Our target is a four-helix bundle protein from Niastella vici, or possibly one domain of it.

Here is its sequence: MSINTFLDLEVYQLAHKFAMKIFEITHRFPPEEKYSLTDQIRRSSRSIAVNTAEGWGKRLYVGNFKRHLVDGMGSLEESKSWLLFAKDCNYIAIDIYNQLFAEAEVLGSKLRRLYDNWKDFNT

And here is the starting design, a 77-residue minibinder: HREEEREKRREEKEDELEVYEEQYFDYKNAGANEKPKPGSGPNPEEEKRIKKYEKFMMELKKEIEEAQKELEELAKQ

Predicted complex (target, then binder):
């Protein structure tokens, strides 16, 4: 129950899990995409978790924490766009796309709730 | 319609409660070091800091209690 590290934060755990699923599905992407779509979606999806962790480390300064959460939200939307390209290029099946997109929507909702409800100590 | 709206409202409130609890316990762990030292004389800055902390923790606890009550009401429906 006690929150002592970013590893205990639900949003981090979900973001990390999402990035790992992206890593797994991109393993089969064509070699031509290695330094293109594969690189980009792996980078953007990992960035969600990393921004959450970095923001957590600065959380006593609410503005810094929330700035990182916004950056994480941006990386999430970028990842959703790359997923759409992956689907349209036929790199992933429609059911895998739908599953990952739904997971991204849940993650986005959780990020927004954290942003909206984390109280500023100085107010 | 109504069942979907009730489910969405419950999920939103559960998420809010979780954030308040996360912050409450994080600050409670940090706040263990906010107590006045035994035998020290009056310190206005320390007293101000302690009162600010106590007020903040009380507001978080209030938010937690309100969210819990709303979830209980949603469960009765």

The site on the target includes the N-terminal residues M1 to N4, a patch around W56, R59 and L60, and the C-terminal stretch from K110 to F121. Every structure and effect we discuss is a model's prediction, plausible but unverified by experiment. Each variant mutates the incumbent, the best design so far, and is compared with it.

## Variant 1: F56L

We begin on the binder's second helix, where F56 rests against the target's K119, D120 and F121. F56L is flagged for a possible affinity loss. The model cannot place this variant with confidence, so we have no contacts to explain why, and we keep the starting design.

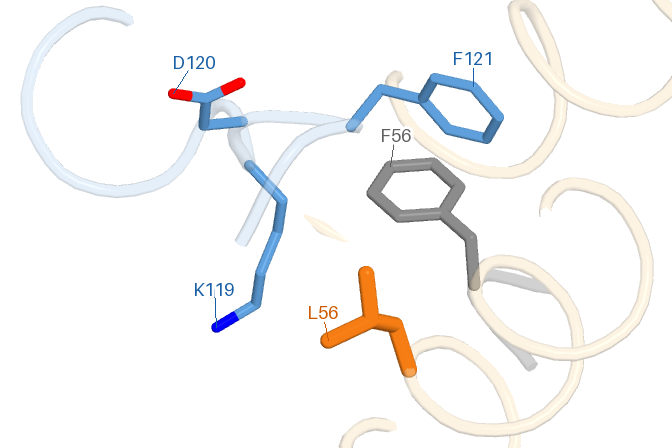
F56L near target K119, D120 and F121, with the variant laid onto the earlier pose; the old side chain is gray, the new one orange and the target's residues blue. The close-ups each come from a single predicted structure, whose polar contacts are dashed; the text counts only contacts that most of the models share.

## Variant 2: K52Y

On the same helix, K52 touches the target's F121 and N122 and hydrogen-bonds to the latter. For K52Y, the predicted outcome is a loss of affinity. Again no reliable pose emerges. Perhaps a rigid ring cannot stand in for lysine's flexible reach.

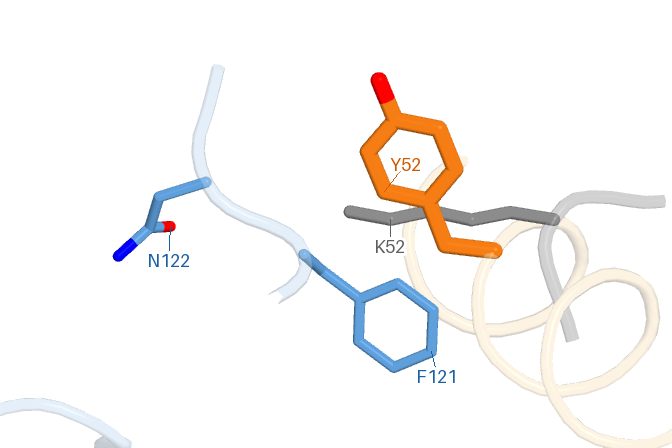
K52Y beside target F121 and N122.

## Variant 3: Q23L and K52Y

Now K52Y is paired with Q23L on the first helix, where glutamine lies against the target's W118 and K119 and hydrogen-bonds to the K119 backbone. With both installed, we expect an inferior binder. Its placement is uncertain. Leucine cannot make that bond, but K52Y fares poorly alone, so we cannot blame Q23L.

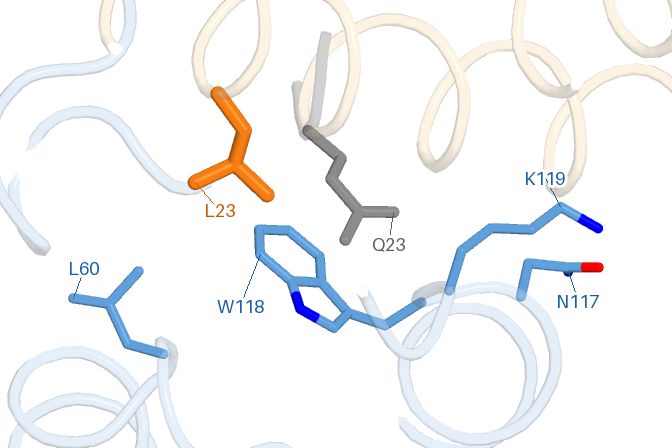
Q23L, laid onto the earlier pose, with target L60, N117, W118 and K119.

## Variant 4: Q23D

Q23D changes that same backbone-bonding glutamine by itself. The flag here is a possible drop in affinity, with no trustworthy pose. Aspartate is shorter and lacks an amide donor, so it probably cannot reproduce the bond.

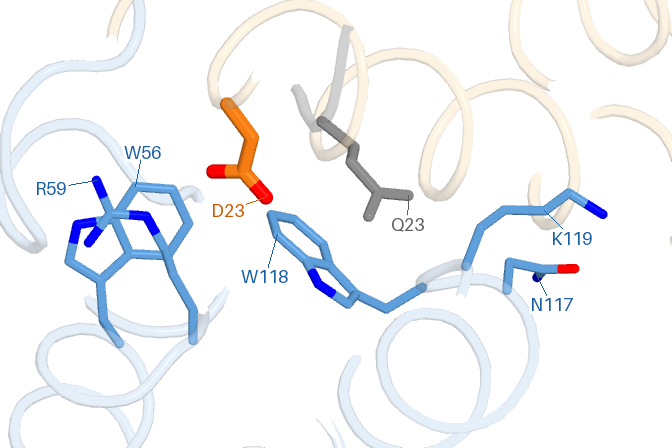
Q23D, laid onto the earlier pose, with target W56, R59, N117, W118 and K119.

## Variant 5: E12A and E22A

Two first-helix glutamates become alanine: E12, which forms a salt bridge with target R113, and E22, which leans on target I3. The predicted outcome is a gain of affinity, and this becomes the incumbent. A12 only grazes R113, while A22 keeps the I3 contact. Removing a charge beside a hydrophobic residue may help, as may alanine's preference for helices, but we cannot divide the credit.

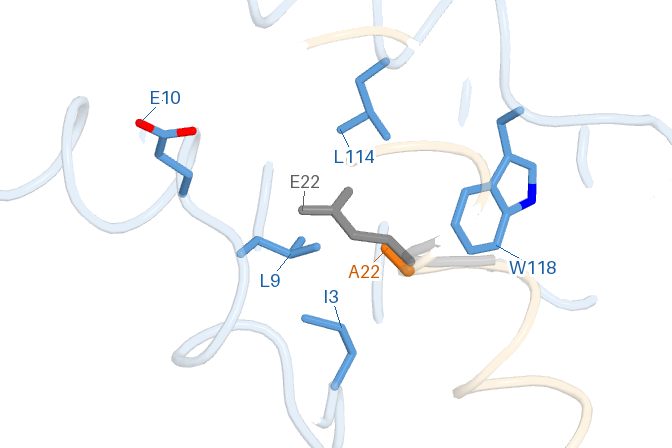
E22A among target I3, L9, E10, L114 and W118.

## Variant 6: Y53L

The second helix's Y53 sits against target F121. With Y53L installed, the model expects a weaker binder, so the incumbent stays. Leucine still reaches F121, but binder Y20 loses its hold on N117, and Q23 its packing on K119. Despite new contacts elsewhere, this suggests a less favorable seating of the first helix.

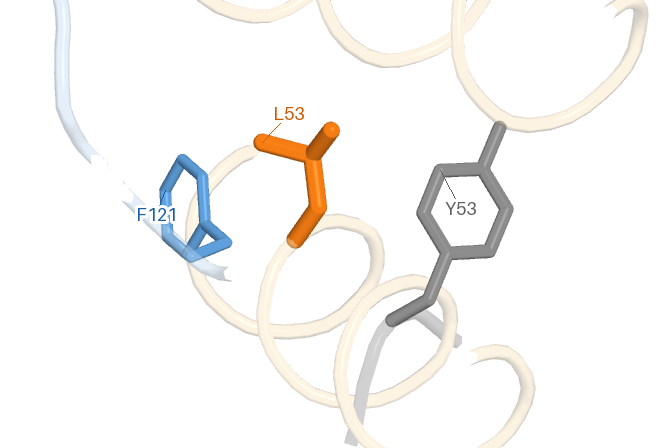
Y53L beside target F121, with the old binder laid onto the new pose.

## Variant 7: D26M

Back on the first helix, D26 touches target W56 and forms a salt bridge with R59. D26M is flagged for a large predicted affinity gain and takes over as incumbent. Methionine packs against the target's R59, L60 and W118, and binder Y27 now reaches that L60 too. This patch probably rewards a flexible nonpolar chain more than a charge partner.

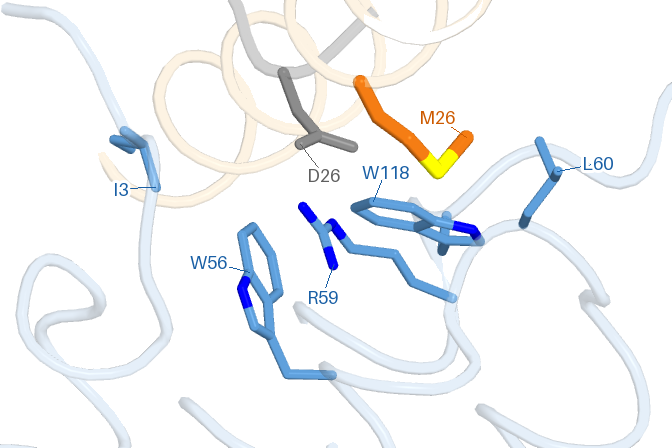
D26M among target I3, W56, R59, L60 and W118.

## Variant 8: Y27F and L60W

Y27 contacts the target's L60 and F121, while the binder's own L60, on the second helix, contacts K119 and F121. For Y27F with L60W, the prediction is a large loss of affinity. F27 retains only F121, and W60 only K119. Binder E59 also comes away from F121. The bulky tryptophan may disrupt the fit, or the tyrosine hydroxyl may matter; this pair cannot tell us which.

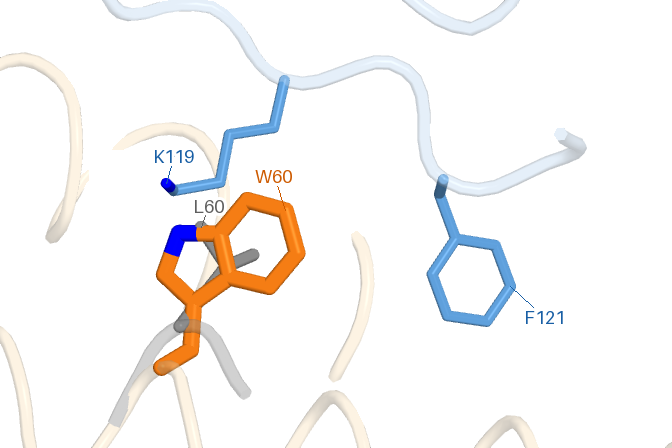
Binder L60W beside target K119 and F121.

## Variant 9: E16Q and F56N

In the incumbent, E16 just brushes target N117, and F56 rests on F121. With E16Q and F56N installed, we expect an equivalent binder, and neither is kept. Q16 gains a hydrogen bond to N117, and N56 still touches F121. An added bond need not pay, perhaps because water serves these polar groups equally well.

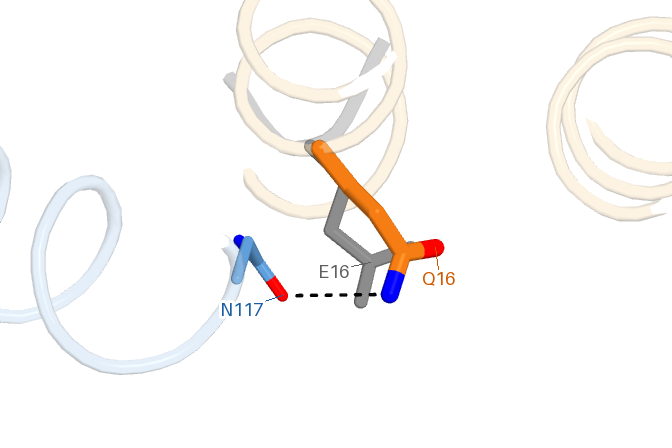
E16Q beside target N117.

## Variant 10: E16H and E63D

E16H revisits that light N117 contact, while E63D shortens a second-helix residue that packs and forms a salt bridge with target K119. The pair is flagged as probably neutral for affinity, and the incumbent stands. H16 skims R113 and N117, and D63 keeps the bridge without the packing. Apparently little of importance changes.

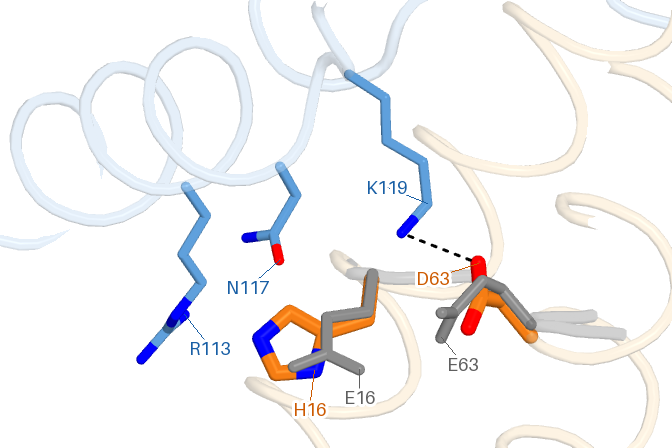
E16H and E63D with target R113, N117 and K119.

## Variant 11: Y27R

Y27R alone replaces the ring lying against the target's L60 and F121. The predicted outcome is a large loss of affinity. Arginine finds a salt bridge with target D120 but gives up that packing, and binder Y20 and Q23 lose packing too. The bridge seems a poor exchange for covering hydrophobic surface.

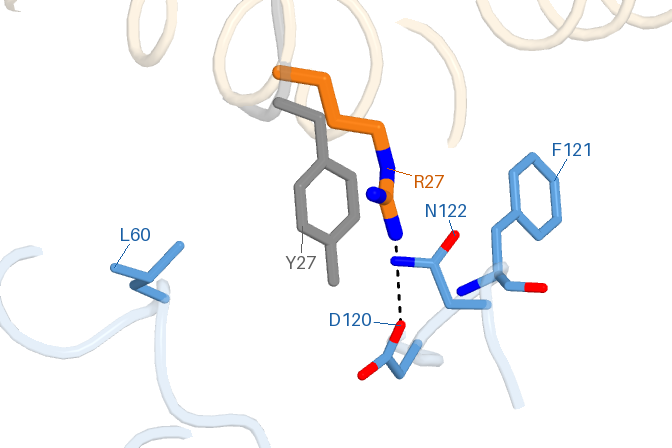
Y27R with target L60, D120, F121 and N122.

## Variant 12: F56N

Here F56N is tested alone, changing a ring that touches target F121. With it installed, the binder is predicted to be about as good, and the incumbent remains. N56 keeps the contact, and binder K52 gains a hydrogen bond to N122. So the ring looks dispensable here. Leucine fared worse in the starting design, a difference that may reflect the background but that the contacts do not explain.

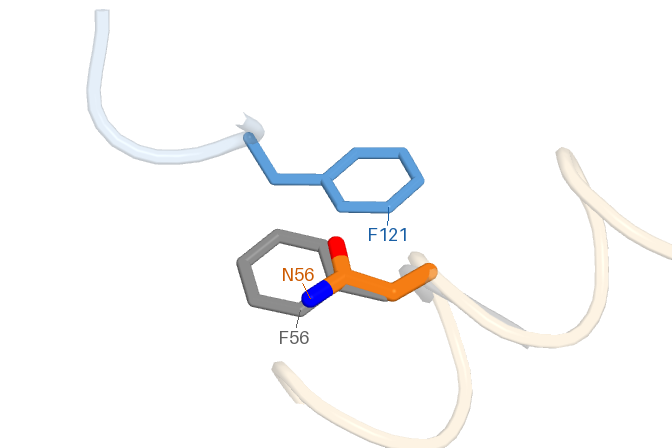
F56N beside target F121.

## Variant 13: E18D and F25M

On the first helix, E18 touches target I3 and hydrogen-bonds to the backbone of E10, close to that residue's like charge. F25 has only glancing contact with S2 and I3. E18D with F25M is flagged as probably leaving affinity unchanged, and we keep neither. D18 hardly reaches I3, and M25 has no lasting contact. Reduced repulsion might offset the lost bond.

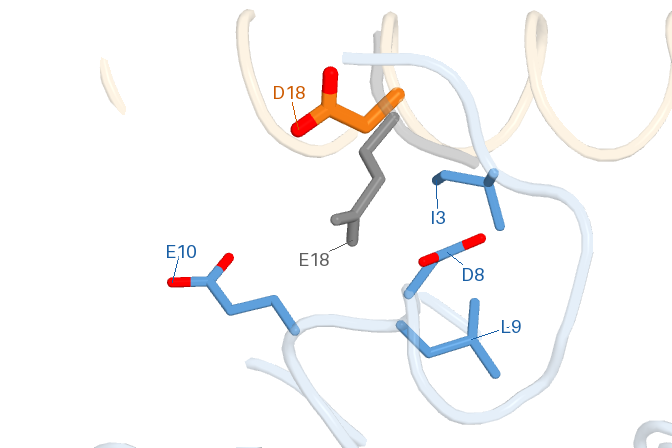
E18D with target I3, D8, L9 and E10.

## Variant 14: E11S, E21I, F25D and F56N

On the first helix, E11 forms a salt bridge with target K110, E21 grazes M1, and F25 grazes S2 and I3; on the second, F56 touches F121. For E11S, E21I, F25D and F56N together, the predicted outcome is a gain of affinity, giving us a new incumbent.

S11 gives up the bridge and N56 stays on F121. I21 packs against M1, D25 hydrogen-bonds to the I3 backbone, and binder N29 bonds to N4. A closer fit to the target's N-terminus is a plausible reason. F56N was neutral alone, and none of the others is isolated.

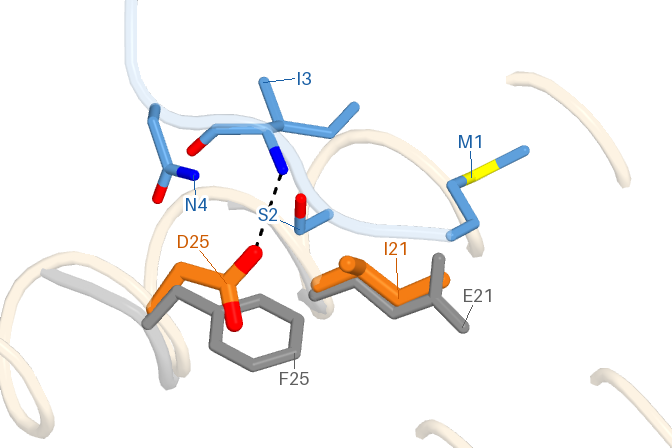
F25D and E21I with target M1, S2, I3 and N4.

## Variant 15: A22I and D25Y

A22 now nestles against target I3 and W56, and D25 holds the I3 backbone. With A22I and D25Y installed, we expect an inferior binder, so both are dropped. I22 adds contact with W118, but Y25 finds no stable partner, and binder V19 loses L114. The missing backbone bond, crowding at position 22, or both could be responsible.

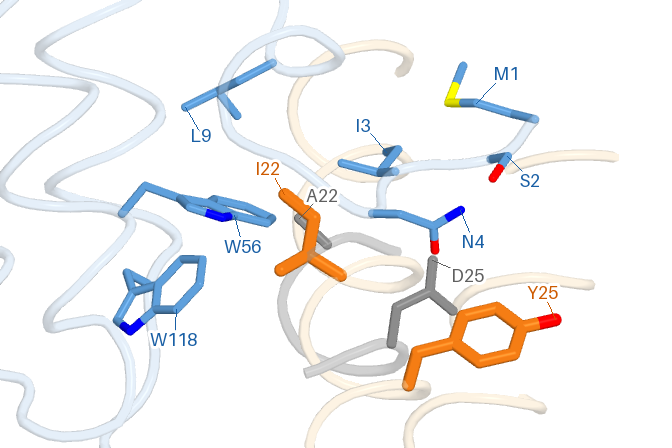
A22I and D25Y with target M1, S2, I3, N4, L9, W56 and W118.

## Variant 16: E63D

E63D, now alone, shortens the glutamate that packs and pairs with target K119. It is flagged as likely making no difference to affinity, and the incumbent stays. Aspartate keeps the salt bridge, so the lost packing seems to matter little.

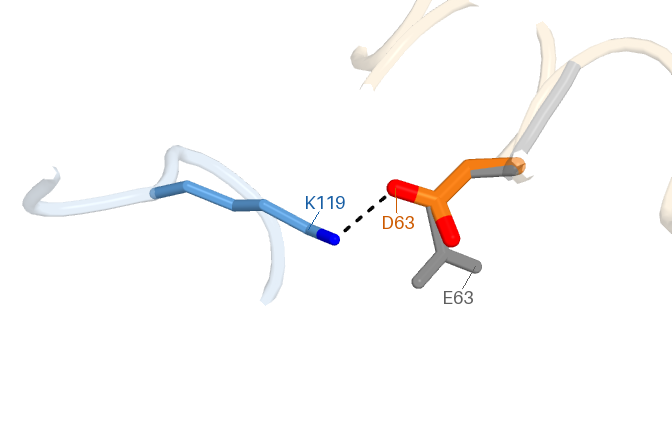
E63D beside target K119.

## What this target wants

The best design is variant 14, carrying E11S, E12A, E21I, E22A, F25D, D26M and F56N. It has a confidently modelled interface and is predicted to bind far better than the start.

Here is its sequence: HREEEREKRRSAKEDELEVYIAQYDMYKNAGANEKPKPGSGPNPEEEKRIKKYEKNMMELKKEIEEAQKELEELAKQ

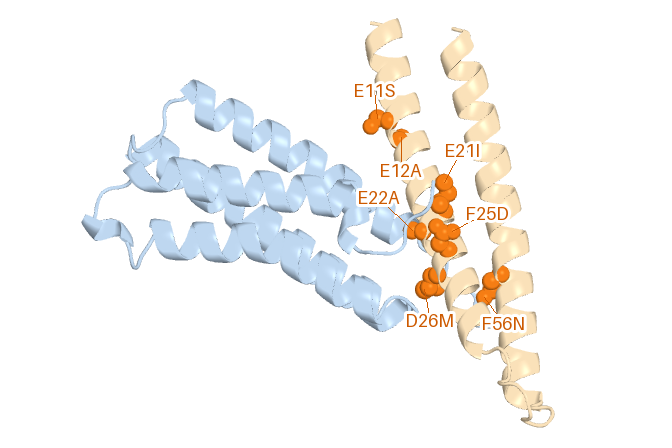
The final complex, with the target pale blue, the binder pale orange and side chains that differ from the start as orange spheres.

The predictions favor a first helix that covers the target's hydrophobic surface. The clearest support is for methionine at binder position 26, against target R59, L60 and W118, and tyrosine at 27, against target L60 and F121. Binder Q23 supplies an amide for the K119 backbone, while V19 and Y20, never mutated, contact the stretch around N117.

Toward the target's N-terminus, the model favors isoleucine at 21, alanine at 22 and aspartate at 25, although each arrived with other mutations. On the second helix, it supports keeping K52, Y53 and, less certainly, L60. Position 63 accepts either acidic residue, 56 accepts asparagine in the later designs, and 16 appears tolerant.

The predictions argue against charge at 26 or 27, shortening Q23 to aspartate, and the bulkier pairing of I22 with Y25. Salt bridges alone are a poor guide: every variant that advances gives one up.